Designing a minibinder against Rhodococcus adenylyl-sulfate kinase

Let us begin with a glutamate. It sits on a helix of our target, adenylyl-sulfate kinase from Rhodococcus, with a loop of glycines and greasy side chains nearby on one side and a charged patch on the other. We approach it with a 63-residue minibinder. Every structure and outcome here comes from a computational prediction, and none has been checked by experiment.

The target sequence: MSTLVVLAGLPATGKTTVAREVASRLQWPYLRLDTIEHRITTAGIVPGTVGYSVLYALAADQLAVGVPVVVDSVSPVAASRDAWRKVASETGAEIVLIEVACSDVDEHRRRVRTRDVGIPGLAVPTWADIQDRDYEPWTSPHHVLDTAGQSVEESVEQVLRWIDVNPVREFSKGTR

The starting binder: MARRLSEGEREEAFRRYARYVRRRAREYGMRATEADIRAAFRIFIALEYPEYLEQFEPYFYPR

Predicted starting complex, target first:
Amino acid sequence: MSTLVVLAGLPATGKTTVAREVASRLQWPYLRLDTIEHRITTAGIVPGTVGYSVLYALAADQLAVGVPVVVDSVSPVAASRDAWRKVASETGAEIVLIEVACSDVDEHRRRVRTRDVGIPGLAVPTWADIQDRDYEPWTSPHHVLDTAGQSVEESVEQVLRWIDVNPVREFSKGTR
Amino acid sequence: MARRLSEGEREEAFRRYARYVRRRAREYGMRATEADIRAAFRIFIALEYPEYLEQFEPYFYPR
Repeated sequence: MSTLVVLAGLPATGKTTVAREVASRLQWPYLRLDTIEHRITTAGIVPGTVGYSVLYALAADQLAVGVPVVVDSVSPVAASRDAWRKVASETGAEIVLIEVACSDVDEHRRRVRTRDVGIPGLAVPTWADIQDRDYEPWTSPHHVLDTAGQSVEESVEQVLRWIDVNPVREFSKGTR
Repeated sequence: MARRLSEGEREEAFRRYARYVRRRAREYGMRATEADIRAAFRIFIALEYPEYLEQFEPYFYPR
């Protein structure tokens, strides 16, 4: 059984830093929406939702061959979050769905101004762009990682704990 | 089976999606033409709401 770890949330919340470090420590594949969209736009293709379609398919490929995966994407609406649950259910994977937030508004705004996206040539959204996004409240079960006031290490350790909690417990219950 | 959408509902869905595409294009330093927006919308409906393809067909191509 494979695990699908999704770190979702607005830009500059620390999502990418945490996702990359988690994937590196676990030695799991790391898939990033912004990488896909950058290639699409560099080819002169206006972004829509095709990048998500590619990301869902690649994640499903990993899970179908028994390889766990860390996904890094904004996932701003219920439909995109539901799509991740569908990927997990259709591949028989466990899902760890994480909303990464920065509850300190001043810190979040400061991070937006200073953010390095790690992809050469990729435009960086402004604070106004982020405030103008259609970002729906989360209404279904998920984990919340609030990066305000904590180190990258603290955030990574929390994610690793969420990943570790379920598999051994589920086997030991053996309720069949 | 897709329920029948009103013209207002179809126009609203297209307007929302077009606004999203224009914002994303701007974030990438691109300009989205009408044709670009309509192609992106067609792909979106085909992938996510294929049962609505016929109802949205008037929005898929520039005039």

That glutamate is the target's E37, the loop runs from G44 to T49, and the charged patch includes D129, D132, R133, D134 and E136. At the outset, the binder's first helix reaches E37 with R24 and Y28, the loop with Y17 and Y20, and the patch with R23 and E27. Its M30, in the turn before the second helix, lies against the target's T41 and G44 through V46. Each mutant is compared with the best design so far, which we call the incumbent, and substitutions are always in the binder.

1. As a variant of the incumbent, R16N is predicted to be an equally effective binder. R16, on the first helix, only grazes the target's D134, and the shorter asparagine makes no lasting contact. Meanwhile, the binder's Y20 gains a hydrogen bond to the backbone of target G48. In this pose the arginine seems to offer little to lose, and we keep the starting design.

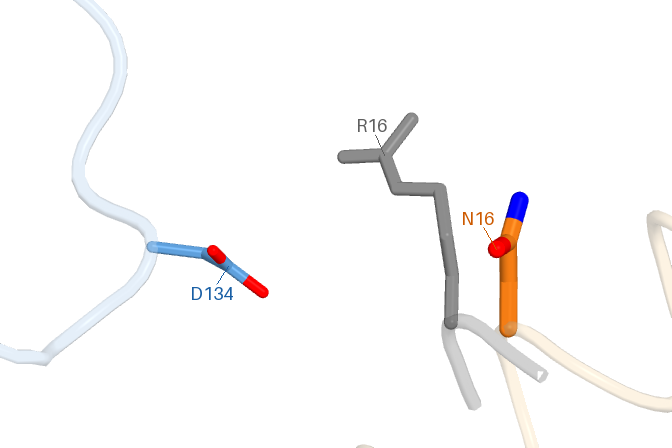
R16N beside target D134, with the old side chain in gray, the new one in orange and the target's residues in blue. Here and below, any dashes link polar atoms that lie close in one sampled model; a bond that most other predictions lack is treated as absent in the text.

2. Per the model, A25L+E27H probably impairs recognition of the target severely. In the incumbent, A25 just brushes the target's V46 and P47, while E27 packs against P125 and D129 and forms a salt bridge with R133. Leucine may crowd the loop, and histidine gives up the negative charge. But the model cannot place this mutant reliably, so both ideas remain guesses, and the incumbent stays.

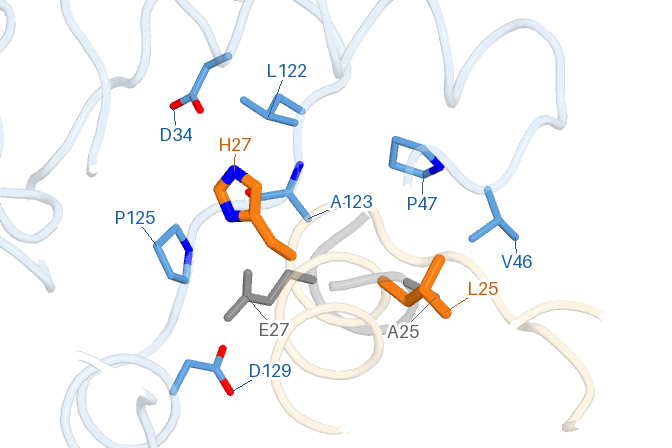
E27H and A25L among target residues including V46, P47, P125 and D129.

3. Carrying Y20R+D36Y, the binder is probably far weaker than the incumbent. Y20 on the first helix rests on the target's G48, and D36 on the second rests on V46. Glycine leaves its backbone exposed, which may suit a flat ring better than a flexible, charged arginine, and a tyrosine at 36 needs much more room. With no trustworthy pose we cannot tell which matters, and we keep neither.

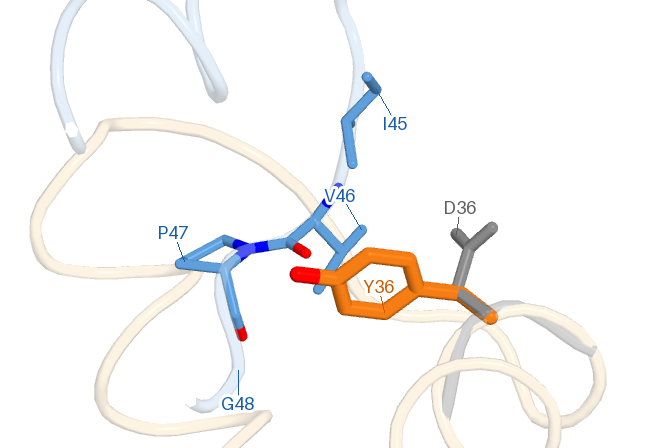
D36Y near target I45 through G48, with the mutant laid onto the earlier design's pose.

4. R23Q+R24Q+F44L, when placed in the incumbent, is predicted to shift binding favorably. R24 has a salt bridge with the target's E37, but it also lies close to the positive R133, against which R23 packs. Neutral Q24 hydrogen-bonds to both E37 and the backbone of G48, and Q23 hydrogen-bonds to the backbone of D129. On the second helix, L44 has less contact with target T49 than the phenylalanine has, while the binder's E48 gains a hydrogen bond to S53. Trading charge repulsion for backbone hydrogen bonds is a plausible reason, though no substitution is tested alone. All three pass into the new incumbent.

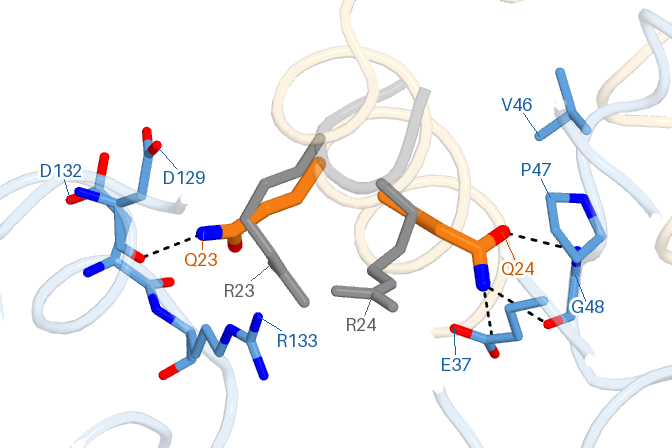
R24Q and R23Q with target residues including E37, G48, D129 and R133.

5. As a variant of the incumbent, R16Q+R26L+L47A is expected to be a much weaker binder. In the current pose, R16 forms salt bridges with the target's D134 and E136, and R26 with D129 and D132. L47, on the second helix, only skims target V50 and S53. Stripping positive charge from opposite an acidic patch could explain the loss, but the mutant has no dependable pose to confirm it. We set it aside.

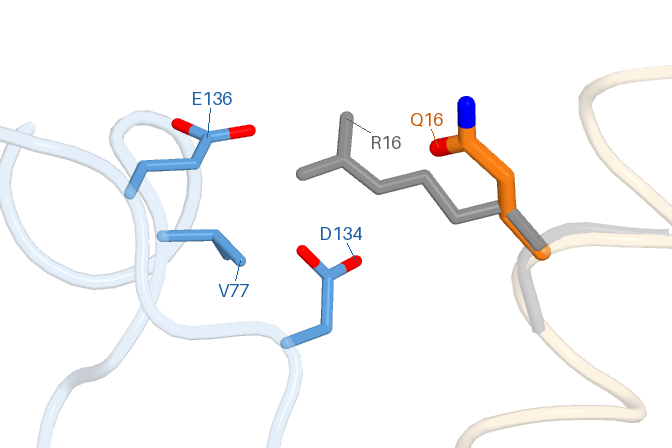
R16Q near target V77, D134 and E136, with the mutant laid onto the earlier design's pose.

6. Per the model, Y28M+E48D probably does serious harm to recognition of the target. Y28, at the end of the first helix, hydrogen-bonds to the target's E37 and packs against T41 and L122. Methionine still packs here and reaches P47, but it has no hydroxyl to offer E37 and loses L122. The shorter D48 keeps the hydrogen bond to target S53, so suspicion falls mainly on the missing tyrosine. The incumbent stands.

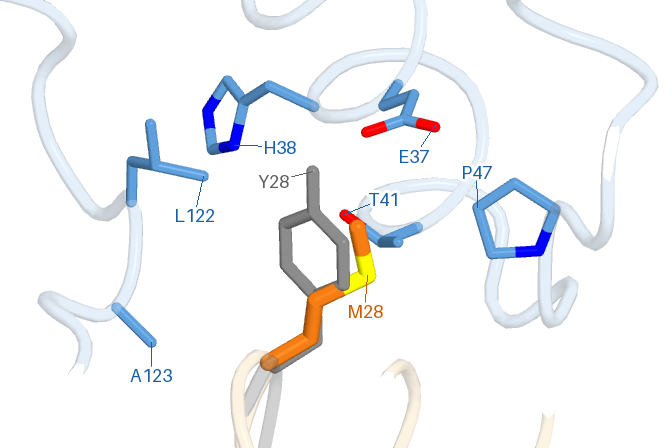
Y28M among target residues including E37, T41, P47 and L122.

7. Carrying R16Y+Q23N+Y28H, the binder is probably weaker than the incumbent. Y16 gives up the salt bridges with the target's D134 and E136. N23, a carbon shorter than glutamine, no longer bonds to the backbone of D129. H28 still packs on E37 and T41 but loses both the hydrogen bond and the contact with L122. Any of these losses could contribute, and nothing is carried forward.

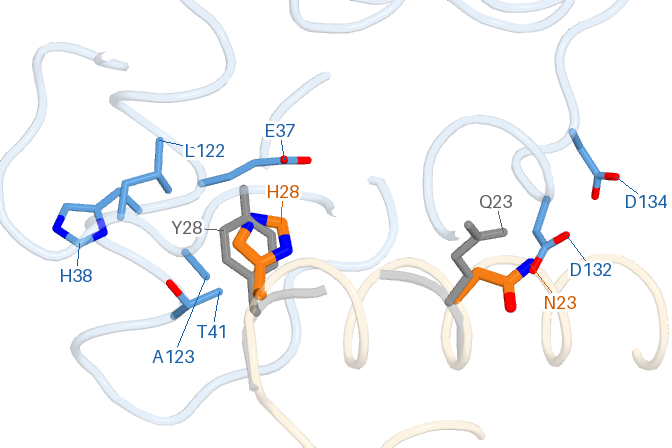
Y28H and Q23N with target residues including E37, T41, L122 and D132.

8. R16K+A46E, when placed in the incumbent, shifts predicted binding favorably. Lysine keeps the salt bridge to the target's E136 and lets go of D134. Position 46, on the second helix, makes no lasting contact as either alanine or glutamate, although the binder's E48 now packs against target Y56. The contacts do not clearly explain the gain or say which substitution supplies it. This mutant becomes the incumbent.

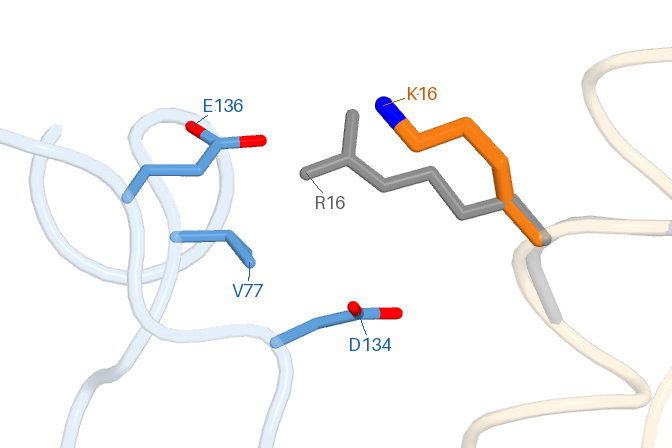
R16K beside target V77, D134 and E136.

9. As a variant of the incumbent, Q24E is predicted to be a far weaker binder. Here we have a clean comparison, because the shape hardly changes. Glutamate still packs on the target's P47 and G48 and still bonds to the G48 backbone. But where the amide can donate a hydrogen bond to E37, the carboxylate sets one negative charge beside another. That repulsion is the likely cause, and we keep Q24.

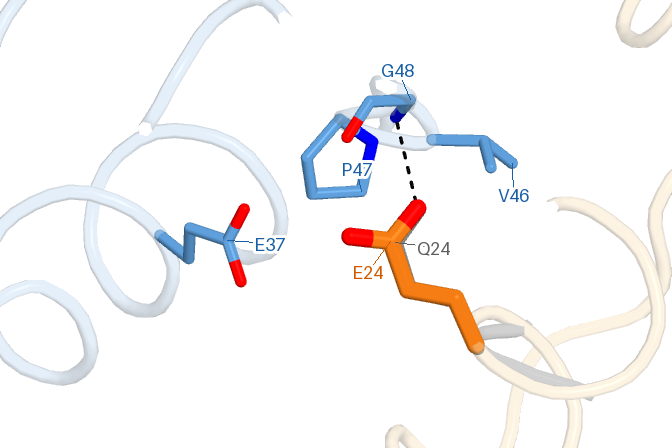
Q24E with target E37, V46, P47 and G48.

10. Per the model, Y17F+R31Q+I43T probably impairs recognition of the target. Y17 packs against the target's T49 and hydrogen-bonds to its side chain and backbone. Without the hydroxyl, F17 makes only glancing contact. Position 31 in the turn and position 43 on the second helix remain marginal, near target V46 and V50 respectively. The hydroxyl is therefore the likeliest explanation, though it is not isolated, and the incumbent stays.

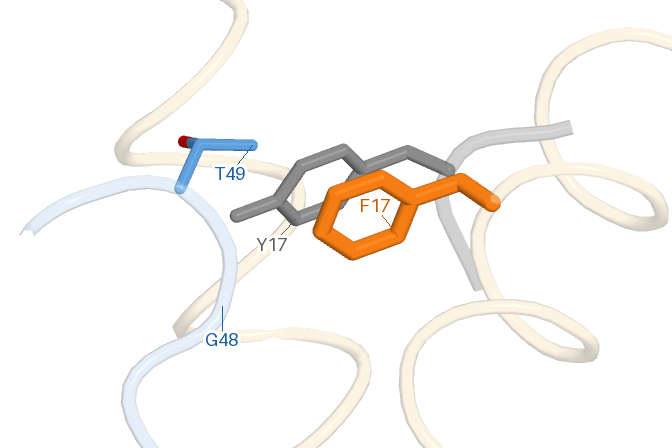
Y17F next to target G48 and T49.

11. Carrying Q23H+A35E, the binder is probably weaker than the incumbent. H23 keeps the hydrogen bond to the backbone of the target's D129 and the packing on D132 and R133, and even adds packing on D129. Position 35, on the second helix, has no stable contact before or after. Nothing in these contacts accounts for the decline, and we pass over the mutant.

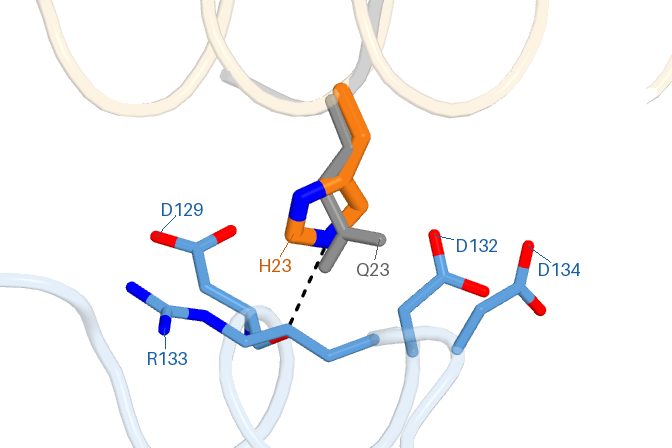
Q23H with target D129, D132, R133 and D134.

12. R19E+I43V, when placed in the incumbent, shifts predicted binding sharply for the worse. R19, on the first helix, forms a salt bridge with the target's D134. Glutamate loses that contact and the binder's pose moves, while V43 grazes target V50 just as isoleucine does. Reversing a charge opposite the acidic patch looks like the main cause, and neither substitution is kept.

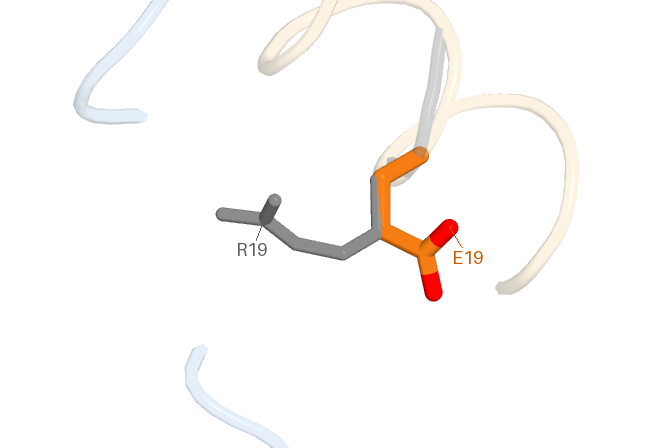
R19E, with the old binder laid onto the new pose and no target residue close enough to be drawn.

13. As a variant of the incumbent, Y20T+Q24T+A25F is expected to be a much weaker binder. All three positions face the target's loop: Y20 lies on G48, Q24 links G48 to E37, and A25 packs on V46. Threonines are short and sit less comfortably in a helix, and phenylalanine may be too large for the alanine's place. The model finds no convincing pose, so this is conjecture. The incumbent remains.

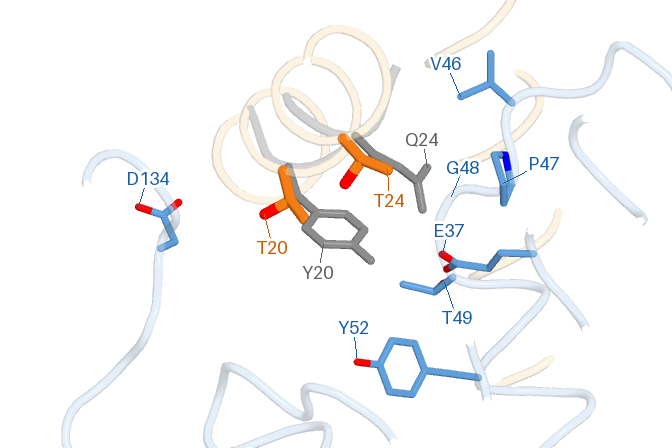
Q24T and Y20T near target residues including E37, P47, G48 and T49, with the mutant laid onto the earlier design's pose.

14. Per the model, Y28L+D36L probably impairs recognition of the target badly. L28 still packs on the target's T41 but cannot hydrogen-bond to E37. L36 gains contact with V46, while the binder's Q23 loses its packing on R133. As with methionine, a greasy side chain at 28 seems a poor stand-in for tyrosine, although again it comes with another substitution. We keep the incumbent.

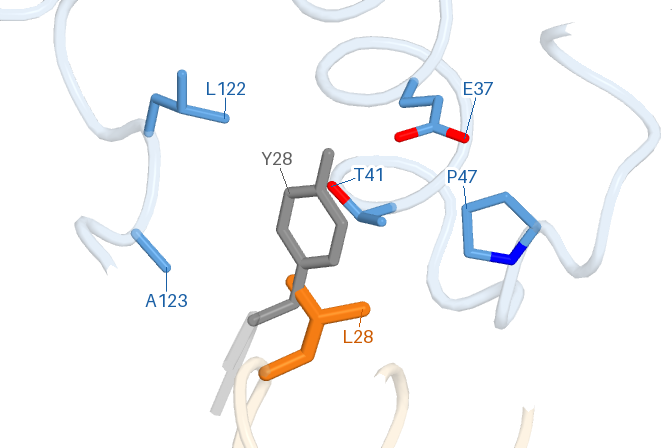
Y28L among target residues including E37, T41, P47 and L122.

15. Carrying Q24R+Y28H, the binder is probably weaker than the incumbent. Arginine restores the salt bridge with the target's E37, but it again sits near R133 and gives up the hydrogen bond to the G48 backbone. H28 packs on T41 without bonding to E37. A new salt bridge apparently does not make up for these costs, so Q24 and Y28 stay.

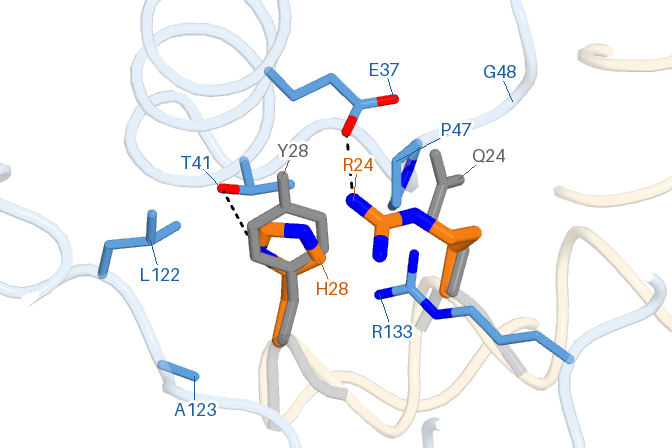
Q24R and Y28H with target residues including E37, T41, G48 and R133.

16. A40L, when placed in the incumbent, is predicted to shift binding favorably. From the second helix, A40 only just reaches the target's G48, whereas leucine packs against V46, P47 and G48. The binder's Y20 also moves its contact from G48 to T49. The substitution is made alone, so it earns the credit, most likely by covering nonpolar loop surface that alanine leaves open. It joins the incumbent.

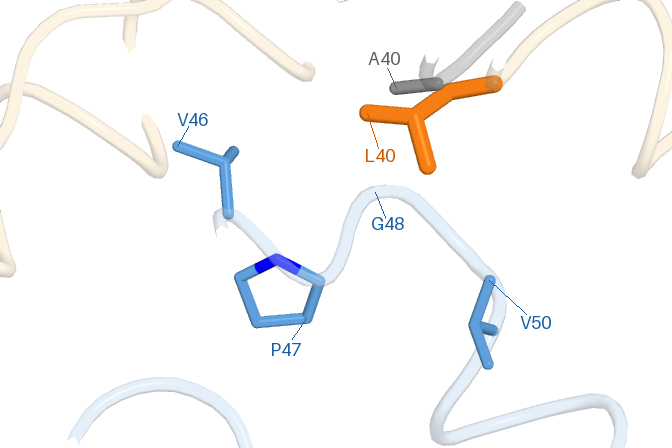
A40L against target V46, P47, G48 and V50.

Our best design overall thus carries R16K+R23Q+R24Q+A40L+F44L+A46E. Its interface is modelled with confidence, and its predicted binding is far better than that of the starting design.

The final binder: MARRLSEGEREEAFRKYARYVRQQAREYGMRATEADIRALFRILIELEYPEYLEQFEPYFYPR

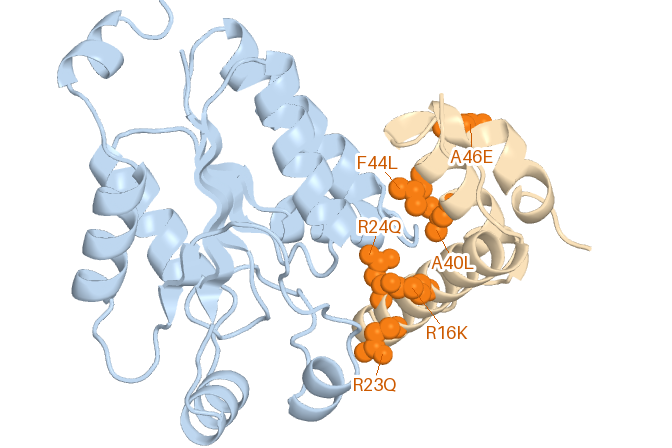
The whole final complex, with the target in pale blue, the binder in pale orange and the side chains that differ from the start as orange spheres.

So what does this target want? At its E37, the predictions favor neutral hydrogen-bond donors: a glutamine at binder position 24, which also reaches the G48 backbone, and a tyrosine at 28, which also packs on T41 and L122. They argue clearly against an acid at 24. Every mutant that replaces Y28 also fares worse, though each carries other substitutions.

Along the target's loop, the predictions favor close packing, with leucine at 40, methionine at 30 and tyrosines at 17 and 20 against T49. Alanine looks safest at 25, since both mutants with a larger residue there lack a reliable pose. The M30 contact persists from start to finish but is never tested.

At the charged patch, the favored arrangement sets the binder's K16 against E136, R19 against D134 and E27 against R133, with Q23 bonding to the D129 backbone. Farther along, the binder's E48 meets the target's S53 and Y56. On this evidence, we would avoid stripping or reversing the positive charges that face the acids, placing arginines next to the target's R133, or trading the hydrogen-bonding tyrosines for purely greasy side chains.